A tyrosine flanked in sequence by two acidic residues lay on a β-strand of the site examined here, on the DUF2283 domain-containing protein from Chloroflexota bacterium. The binder was an antibody Fv. All structures and binding outcomes described here were computed, not measured.

Target sequence: MMLIEYDPEADALYIRLTKDESGHGEVSHTRELDEQRRVDIGEADEVIGVEILWASQGFTLAGLPQRREIGEALNSLGTFASVS

Starting Fv: VH: EVKLVESGGGLVKPGGSLKLSCAASGFKLSNYQLSWIRQTPEKRLEWVATIRMVRGRIYYPDSVKGRFTISKDNARNTLYLQMSSLRSGDTALYYCTRYEPFSGEFNVWGQGTTVTVSS VL: DVLMTQTPLSLPVSLGDQASISCRSSQSLLGFFGFNLLEWYLQKPGQSPKLLIYKASIRASGVPDRFSGSGSGTDFTLKISRVEAEDLGVYYCFQSGQTPMTFGSGTKLEIK

This is the structural model for those sequences.
Amino acid sequence: MMLIEYDPEADALYIRLTKDESGHGEVSHTRELDEQRRVDIGEADEVIGVEILWASQGFTLAGLPQRREIGEALNSLGTFASVS
Amino acid sequence: EVKLVESGGGLVKPGGSLKLSCAASGFKLSNYQLSWIRQTPEKRLEWVATIRMVRGRIYYPDSVKGRFTISKDNARNTLYLQMSSLRSGDTALYYCTRYEPFSGEFNVWGQGTTVTVSS
Amino acid sequence: DVLMTQTPLSLPVSLGDQASISCRSSQSLLGFFGFNLLEWYLQKPGQSPKLLIYKASIRASGVPDRFSGSGSGTDFTLKISRVEAEDLGVYYCFQSGQTPMTFGSGTKLEIK
Repeated sequence: MMLIEYDPEADALYIRLTKDESGHGEVSHTRELDEQRRVDIGEADEVIGVEILWASQGFTLAGLPQRREIGEALNSLGTFASVS
Repeated sequence: EVKLVESGGGLVKPGGSLKLSCAASGFKLSNYQLSWIRQTPEKRLEWVATIRMVRGRIYYPDSVKGRFTISKDNARNTLYLQMSSLRSGDTALYYCTRYEPFSGEFNVWGQGTTVTVSS
Repeated sequence: DVLMTQTPLSLPVSLGDQASISCRSSQSLLGFFGFNLLEWYLQKPGQSPKLLIYKASIRASGVPDRFSGSGSGTDFTLKISRVEAEDLGVYYCFQSGQTPMTFGSGTKLEIK
């Protein structure tokens, strides 16, 4: 199950791809896919999570890791995500 | 067992400073949104500060902005609230909270620590 | 700022009565995902607040089904179908959708 958080002040959506509370998955660095979408990468080069900026204005899941699973999670929440 | 324990409250004169601590056990602070919420003598609940999980974004209401600083120490698993320029209106029972607005599944409150601002 | 108005401020009841508490917000609480970001908390005497209801209508884990939340947009209601002694205390509504996050003033549920 993915952890999804929306920050209304920043208009930023975050999707954490692990929900493990063991502490594994600290962010080592962040890779920008484009000006709207950023991917957090752990020390072992694993994907920790994805941040989507100005999310209320619309966004795409194209090129995201675990795209299908993210799309399913967002659809169950009734969001305005687009899949391409 | 998931637990939050606040400490550091006390009696302070107007204009003074005080630092509150919140020790967390049973979970890692770095994985959660954390907040300070206070309860006034009139029993009103007021949000005071939040540090988000993502990017460590920090938010305050205007009433404390510039006077209060929320911070955390992941190695000690402890949340802090540094208060300065204290006023009589800051007198309250201060709670440390862990919560997630979308699920409610992890709503954890400490017992609170009392701050009294009086001449 | 979102103003949260609770009514009544004091609600005297007899055990077994139905109780109803209103919370009105000055702005819609409909959030990004289409949920109303409205929560209800109970503070029993001598205790810290505890979550009862989130997303306006979903009971938190361990909350009895005699508690129900309803409403949408700006008008919300908490109902207790049959008040028990353990339900006494102060009820607060809370919105987390806009900064500053704000609480209602509280409704004290007490025995007549």

Binder residues carry the prefix H: (heavy) or L: (light), and target residues carry none. Numbering is sequential along each chain rather than by an antibody scheme.

In the starting model, that tyrosine, Tyr6, lay against H:Phe102 and L:Phe32, while its neighbours Glu5 and Asp7 formed salt bridges with H:Arg52. H:Arg55 paired with Asp40 and Glu51, and H:Tyr59 hydrogen-bonded to Asp7. Each step mutated the best design so far.

The first step, H:Q33I/H:R57N/L:F32L, ranked far lower than the start. H:Arg57 had paired with Glu51, L:Phe32 had nestled among Tyr6, Ala55, Ser56 and Phe80, and H:Gln33 had only grazed Glu5. The variant could not be placed reliably, so its contacts were unknown.

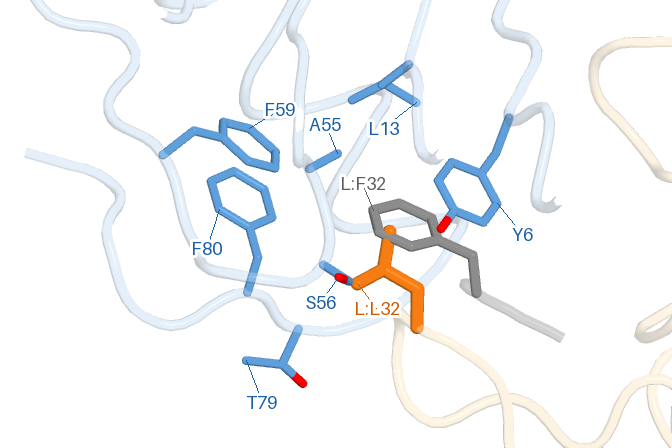
L:F32L near Tyr6, Ala55, Ser56 and Phe80, with the old side chain gray, the new one orange and target residues blue. These views use one predicted model apiece and draw its polar contacts as dashes; the text counts only contacts that most of the models share.

H:F106I scored about level with the start and was not kept. Neither side chain made lasting contact from this CDR-H3 position, although contacts around Glu5 rearranged.

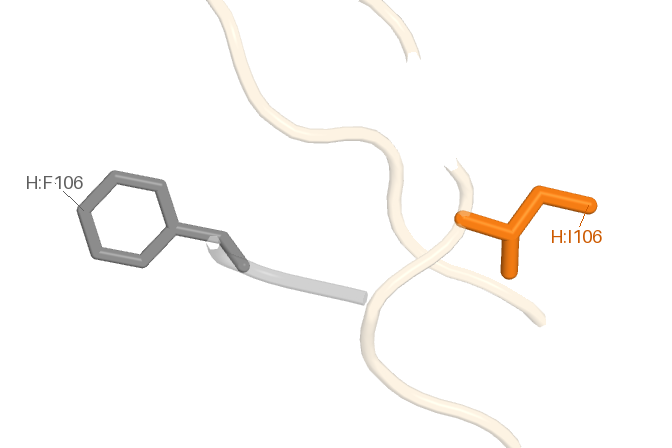
H:F106I, with the old binder superposed on the new pose.

The calculation disfavored H:K28A/L:F32M/L:T99G. Methionine retained Tyr6, Ala55 and Ser56 but lost Phe80, glycine gave up the threonine's hydrogen bond to Glu9, and alanine only skimmed Gly23, where the lysine had rested. Any of these losses could have contributed.

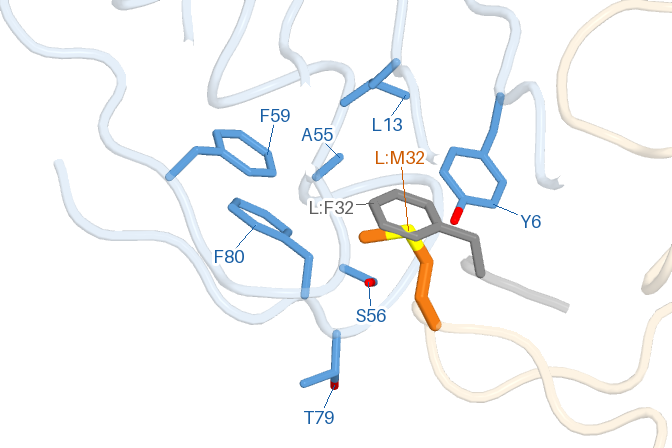
L:F32M with Tyr6, Ala55, Ser56 and Phe80.

H:R52E/H:F102I/L:F32R scored far below the start and yielded no trustworthy pose. Glutamate in place of the arginine serving Glu5 and Asp7 would be expected to repel them, but both rings that had met Tyr6 were also removed, so the causes could not be separated.

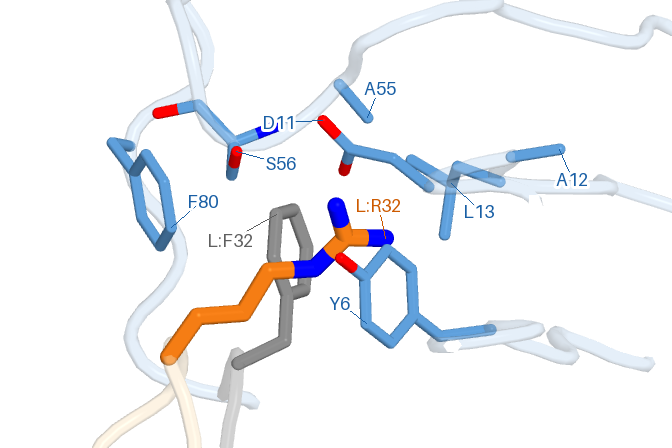
L:F32R superposed on the earlier pose, near Tyr6, Ala55, Ser56 and Phe80.

H:N31Y/H:R52Y/H:S103T ranked higher than the start and became the best design so far. H:Tyr31 lay against Arg16 and Glu21, where asparagine had hardly reached the target. H:Tyr52 covered Glu5 and Asp7 without the arginine's salt bridges, and H:Thr103 newly brushed Leu77. The backbones of H:Met53 and H:Val54 gained hydrogen bonds to Glu5, while L:Phe33 left Ile4, Leu13 and Leu77 for Tyr6. Aromatic packing and backbone bonding may have outweighed the lost charge pairs, although no single mutation could be credited.

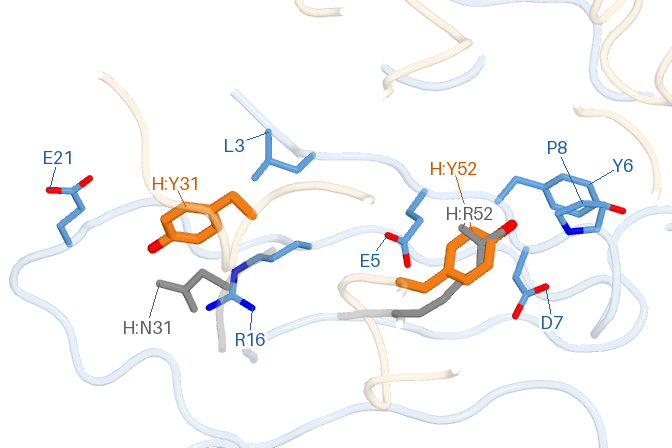
H:N31Y/H:R52Y with Glu5, Asp7, Arg16 and Glu21.

L:K55Y was predicted to destabilize this new complex greatly. The CDR-L2 lysine had hydrogen-bonded to the backbone of Leu77, a residue that tyrosine merely grazed. An ammonium group suits an exposed carbonyl at the end of a helix, and packing gained elsewhere apparently could not replace it.

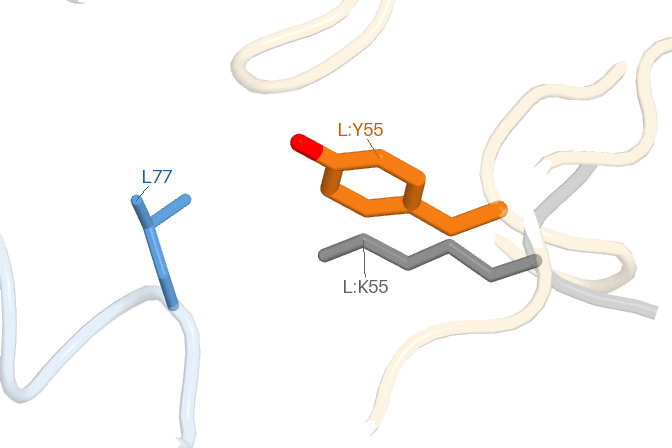
L:K55Y beside Leu77.

The next step, L:F32Y, ranked far lower than the best design so far. The ring kept Tyr6, Ala55 and Ser56 and added a hydrogen bond to the Ala55 backbone, but lost Phe80. This niche for CDR-L1 probably accommodated a hydroxyl poorly, so the new bond did not repay the disturbed packing.

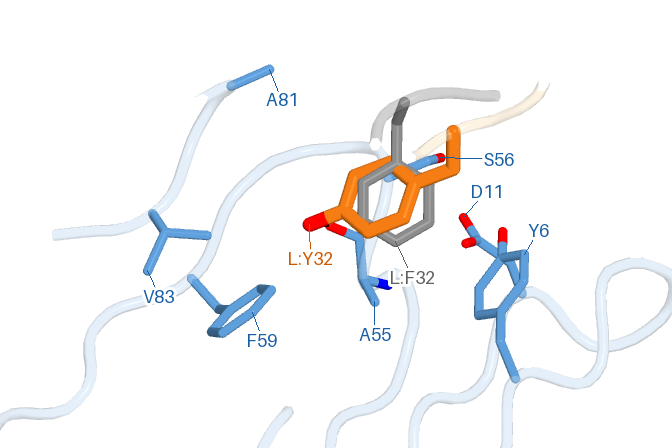
L:F32Y among Tyr6, Ala55, Ser56 and Phe59.

H:F102E was disfavored by the calculation. Phenylalanine had spanned Tyr6 and Leu77, whereas glutamate made only glancing contact with Met1, and the H:Val54 backbone bond to Glu5 disappeared. A carboxylate was presumably a poor cover for this nonpolar surface.

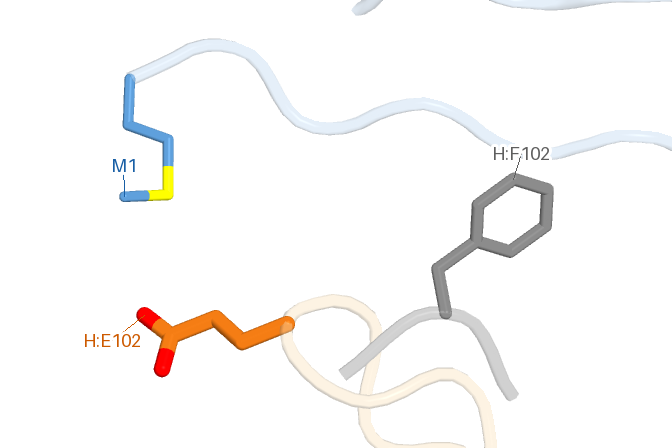
H:F102E near Met1, with the old binder superposed on the new pose.

With H:Y59F/L:F32I/L:F35W, the design scored far below its parent, and no dependable pose emerged. The mutations removed the hydroxyl of H:Tyr59, the hydrogen-bond partner of Asp7, replaced the L:Phe32 ring, and enlarged a residue bordering Leu77 and Gly78. Their separate effects remained unknown.

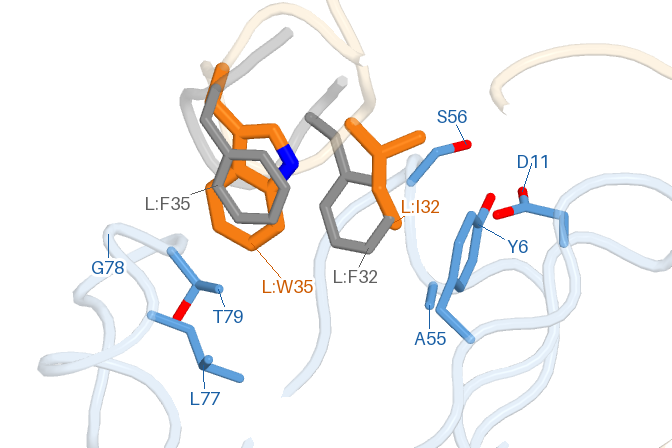
L:F32I/L:F35W with Tyr6, Ala55, Ser56, Leu77 and Gly78.

H:V54E left the ranking essentially unchanged and was not carried forward. Glutamate stayed against Tyr14 and formed a salt bridge with Arg16, but it approached Asp40 and lacked the backbone bond to Glu5. On this surface of mixed charge, the gain and the costs plausibly cancelled.

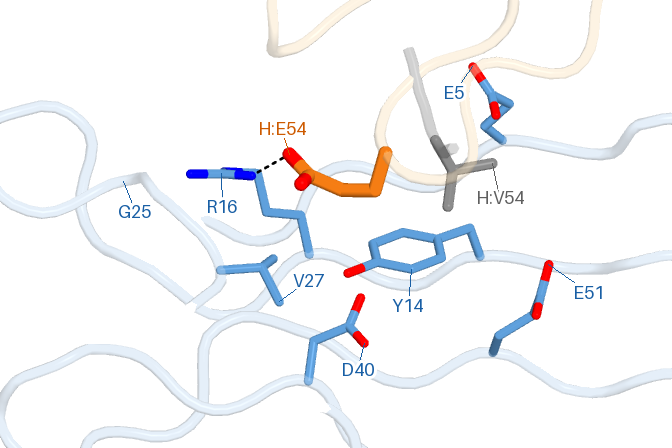
H:V54E with Glu5, Tyr14, Arg16 and Asp40.

The calculation strongly disfavored H:K28T/H:Y31D/H:Y52M. Threonine lost the lysine's contact with Glu21, aspartate traded packing against Arg16 and Glu21 for a salt bridge to Arg16, and methionine still covered Glu5 and Asp7. Elsewhere, H:Phe102 left Tyr6 and L:Phe33 lost a main-chain hydrogen bond with Thr79. The new charge pair seemed insufficient to offset this wider loosening.

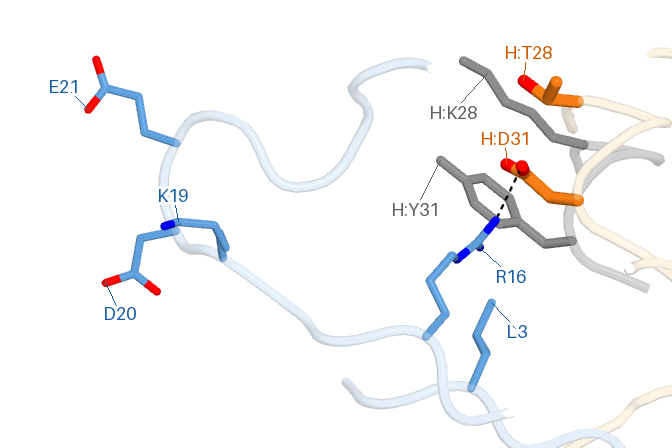
H:K28T/H:Y31D near Arg16, Asp20 and Glu21.

L:F35N ranked lower than the best design so far. Asparagine hydrogen-bonded to the Leu77 backbone, where phenylalanine had lightly touched Leu77 and Gly78. That local change did not explain the result, though the accompanying shift of L:Phe33 from Tyr6 to Leu74 and Leu77 may have mattered.

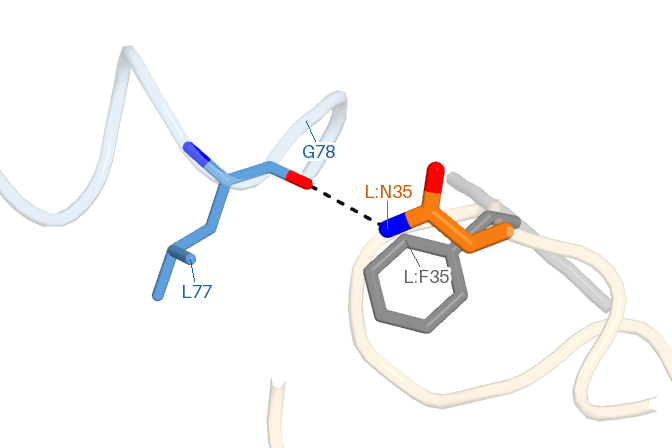
L:F35N beside Leu77 and Gly78.

H:Y59L was predicted to destabilize the complex substantially. Leucine still reached Glu9 but lost both the hydrogen bond and the packing with Asp7, and H:Arg57 parted from Ala10. Engaging Asp7 probably required the reach of a ring tipped with a hydroxyl.

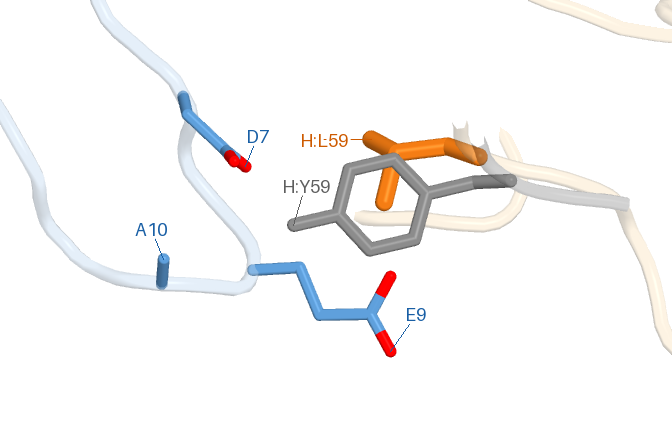
H:Y59L with Asp7, Glu9 and Ala10.

H:Y31H scored on a par with the best design so far, and tyrosine was retained. Histidine lost Glu21 but remained against Arg16 and added a hydrogen bond to it, suggesting that either polar ring could serve in CDR-H1.

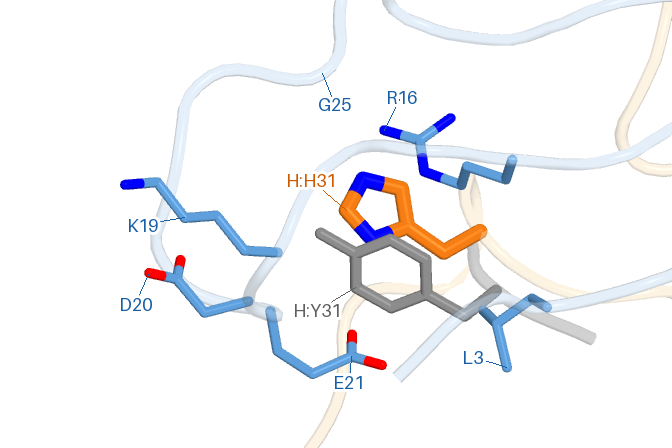
H:Y31H near Arg16, Asp20 and Glu21.

H:V54A was favored by the calculation and carried forward. Alanine preserved both the backbone bond to Glu5 and the contact with Tyr14, while neighbouring H:Met53 gained packing against Arg16. Removing the branched side chain may have let CDR-H2 settle closer to the target.

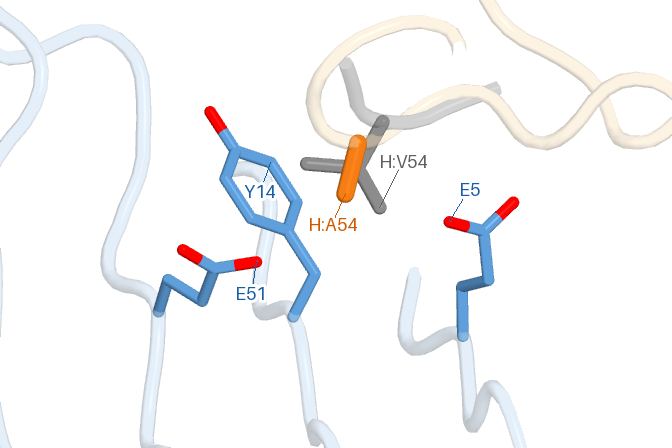
H:V54A with Glu5, Tyr14 and Glu51.

H:Y31I/H:Y52G/L:T99S ranked far lower than the alanine-bearing design. Isoleucine still met Arg16, and serine lay more firmly on Glu9 than threonine had, but glycine lost Asp7 and scarcely reached Glu5. The hydrogen bonds from H:Ala54 to Glu5 and from H:Tyr59 to Asp7 also vanished. Loss of the H:Tyr52 ring was a plausible cause, although it was not tested alone.

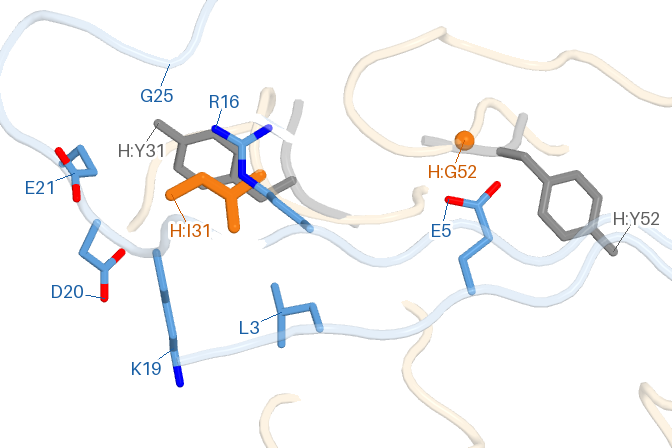
H:Y31I/H:Y52G with Glu5, Arg16 and Glu21.

The best design overall carried H:N31Y/H:R52Y/H:V54A/H:S103T with an unchanged light chain. It ranked far higher than the start, and its interface was predicted with moderate confidence.

Final Fv: VH: EVKLVESGGGLVKPGGSLKLSCAASGFKLSYYQLSWIRQTPEKRLEWVATIYMARGRIYYPDSVKGRFTISKDNARNTLYLQMSSLRSGDTALYYCTRYEPFTGEFNVWGQGTTVTVSS VL: DVLMTQTPLSLPVSLGDQASISCRSSQSLLGFFGFNLLEWYLQKPGQSPKLLIYKASIRASGVPDRFSGSGSGTDFTLKISRVEAEDLGVYYCFQSGQTPMTFGSGTKLEIK

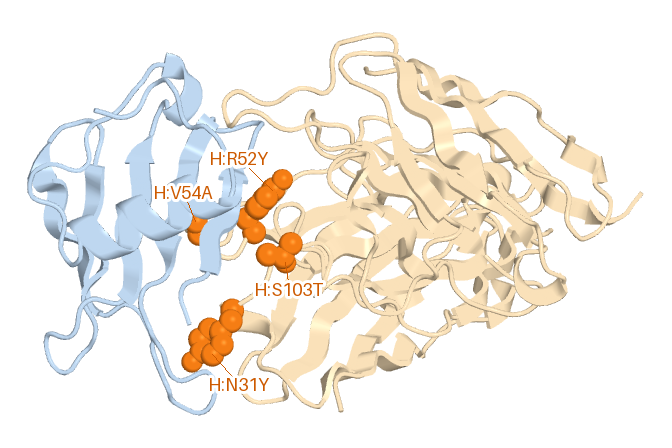
The final complex, with the target pale blue, the binder pale orange and side chains that differ from the start as orange spheres.

Taken together, the predictions favored a binder that met the acidic Glu5 and Asp7 with rings and hydrogen bonds, supplied by H:Tyr52, H:Tyr59 and the backbones of H:Met53 and a small H:Ala54. Tyrosine or histidine at H:31 suited Arg16. H:Arg55 and H:Arg57 supplied modelled salt bridges to the Asp40 and Glu51 patch, although neither was tested alone. Around Tyr6, Leu77 and Phe80, the predictions preferred phenylalanine at H:102, L:32 and L:35, with L:Lys55 bonded to the Leu77 backbone. They argued against making those phenylalanines more polar, even by a single hydroxyl, and against giving up the hydrogen bonds of H:Tyr59 or L:Lys55. Designs that added a salt bridge to Arg16 showed no predicted gain.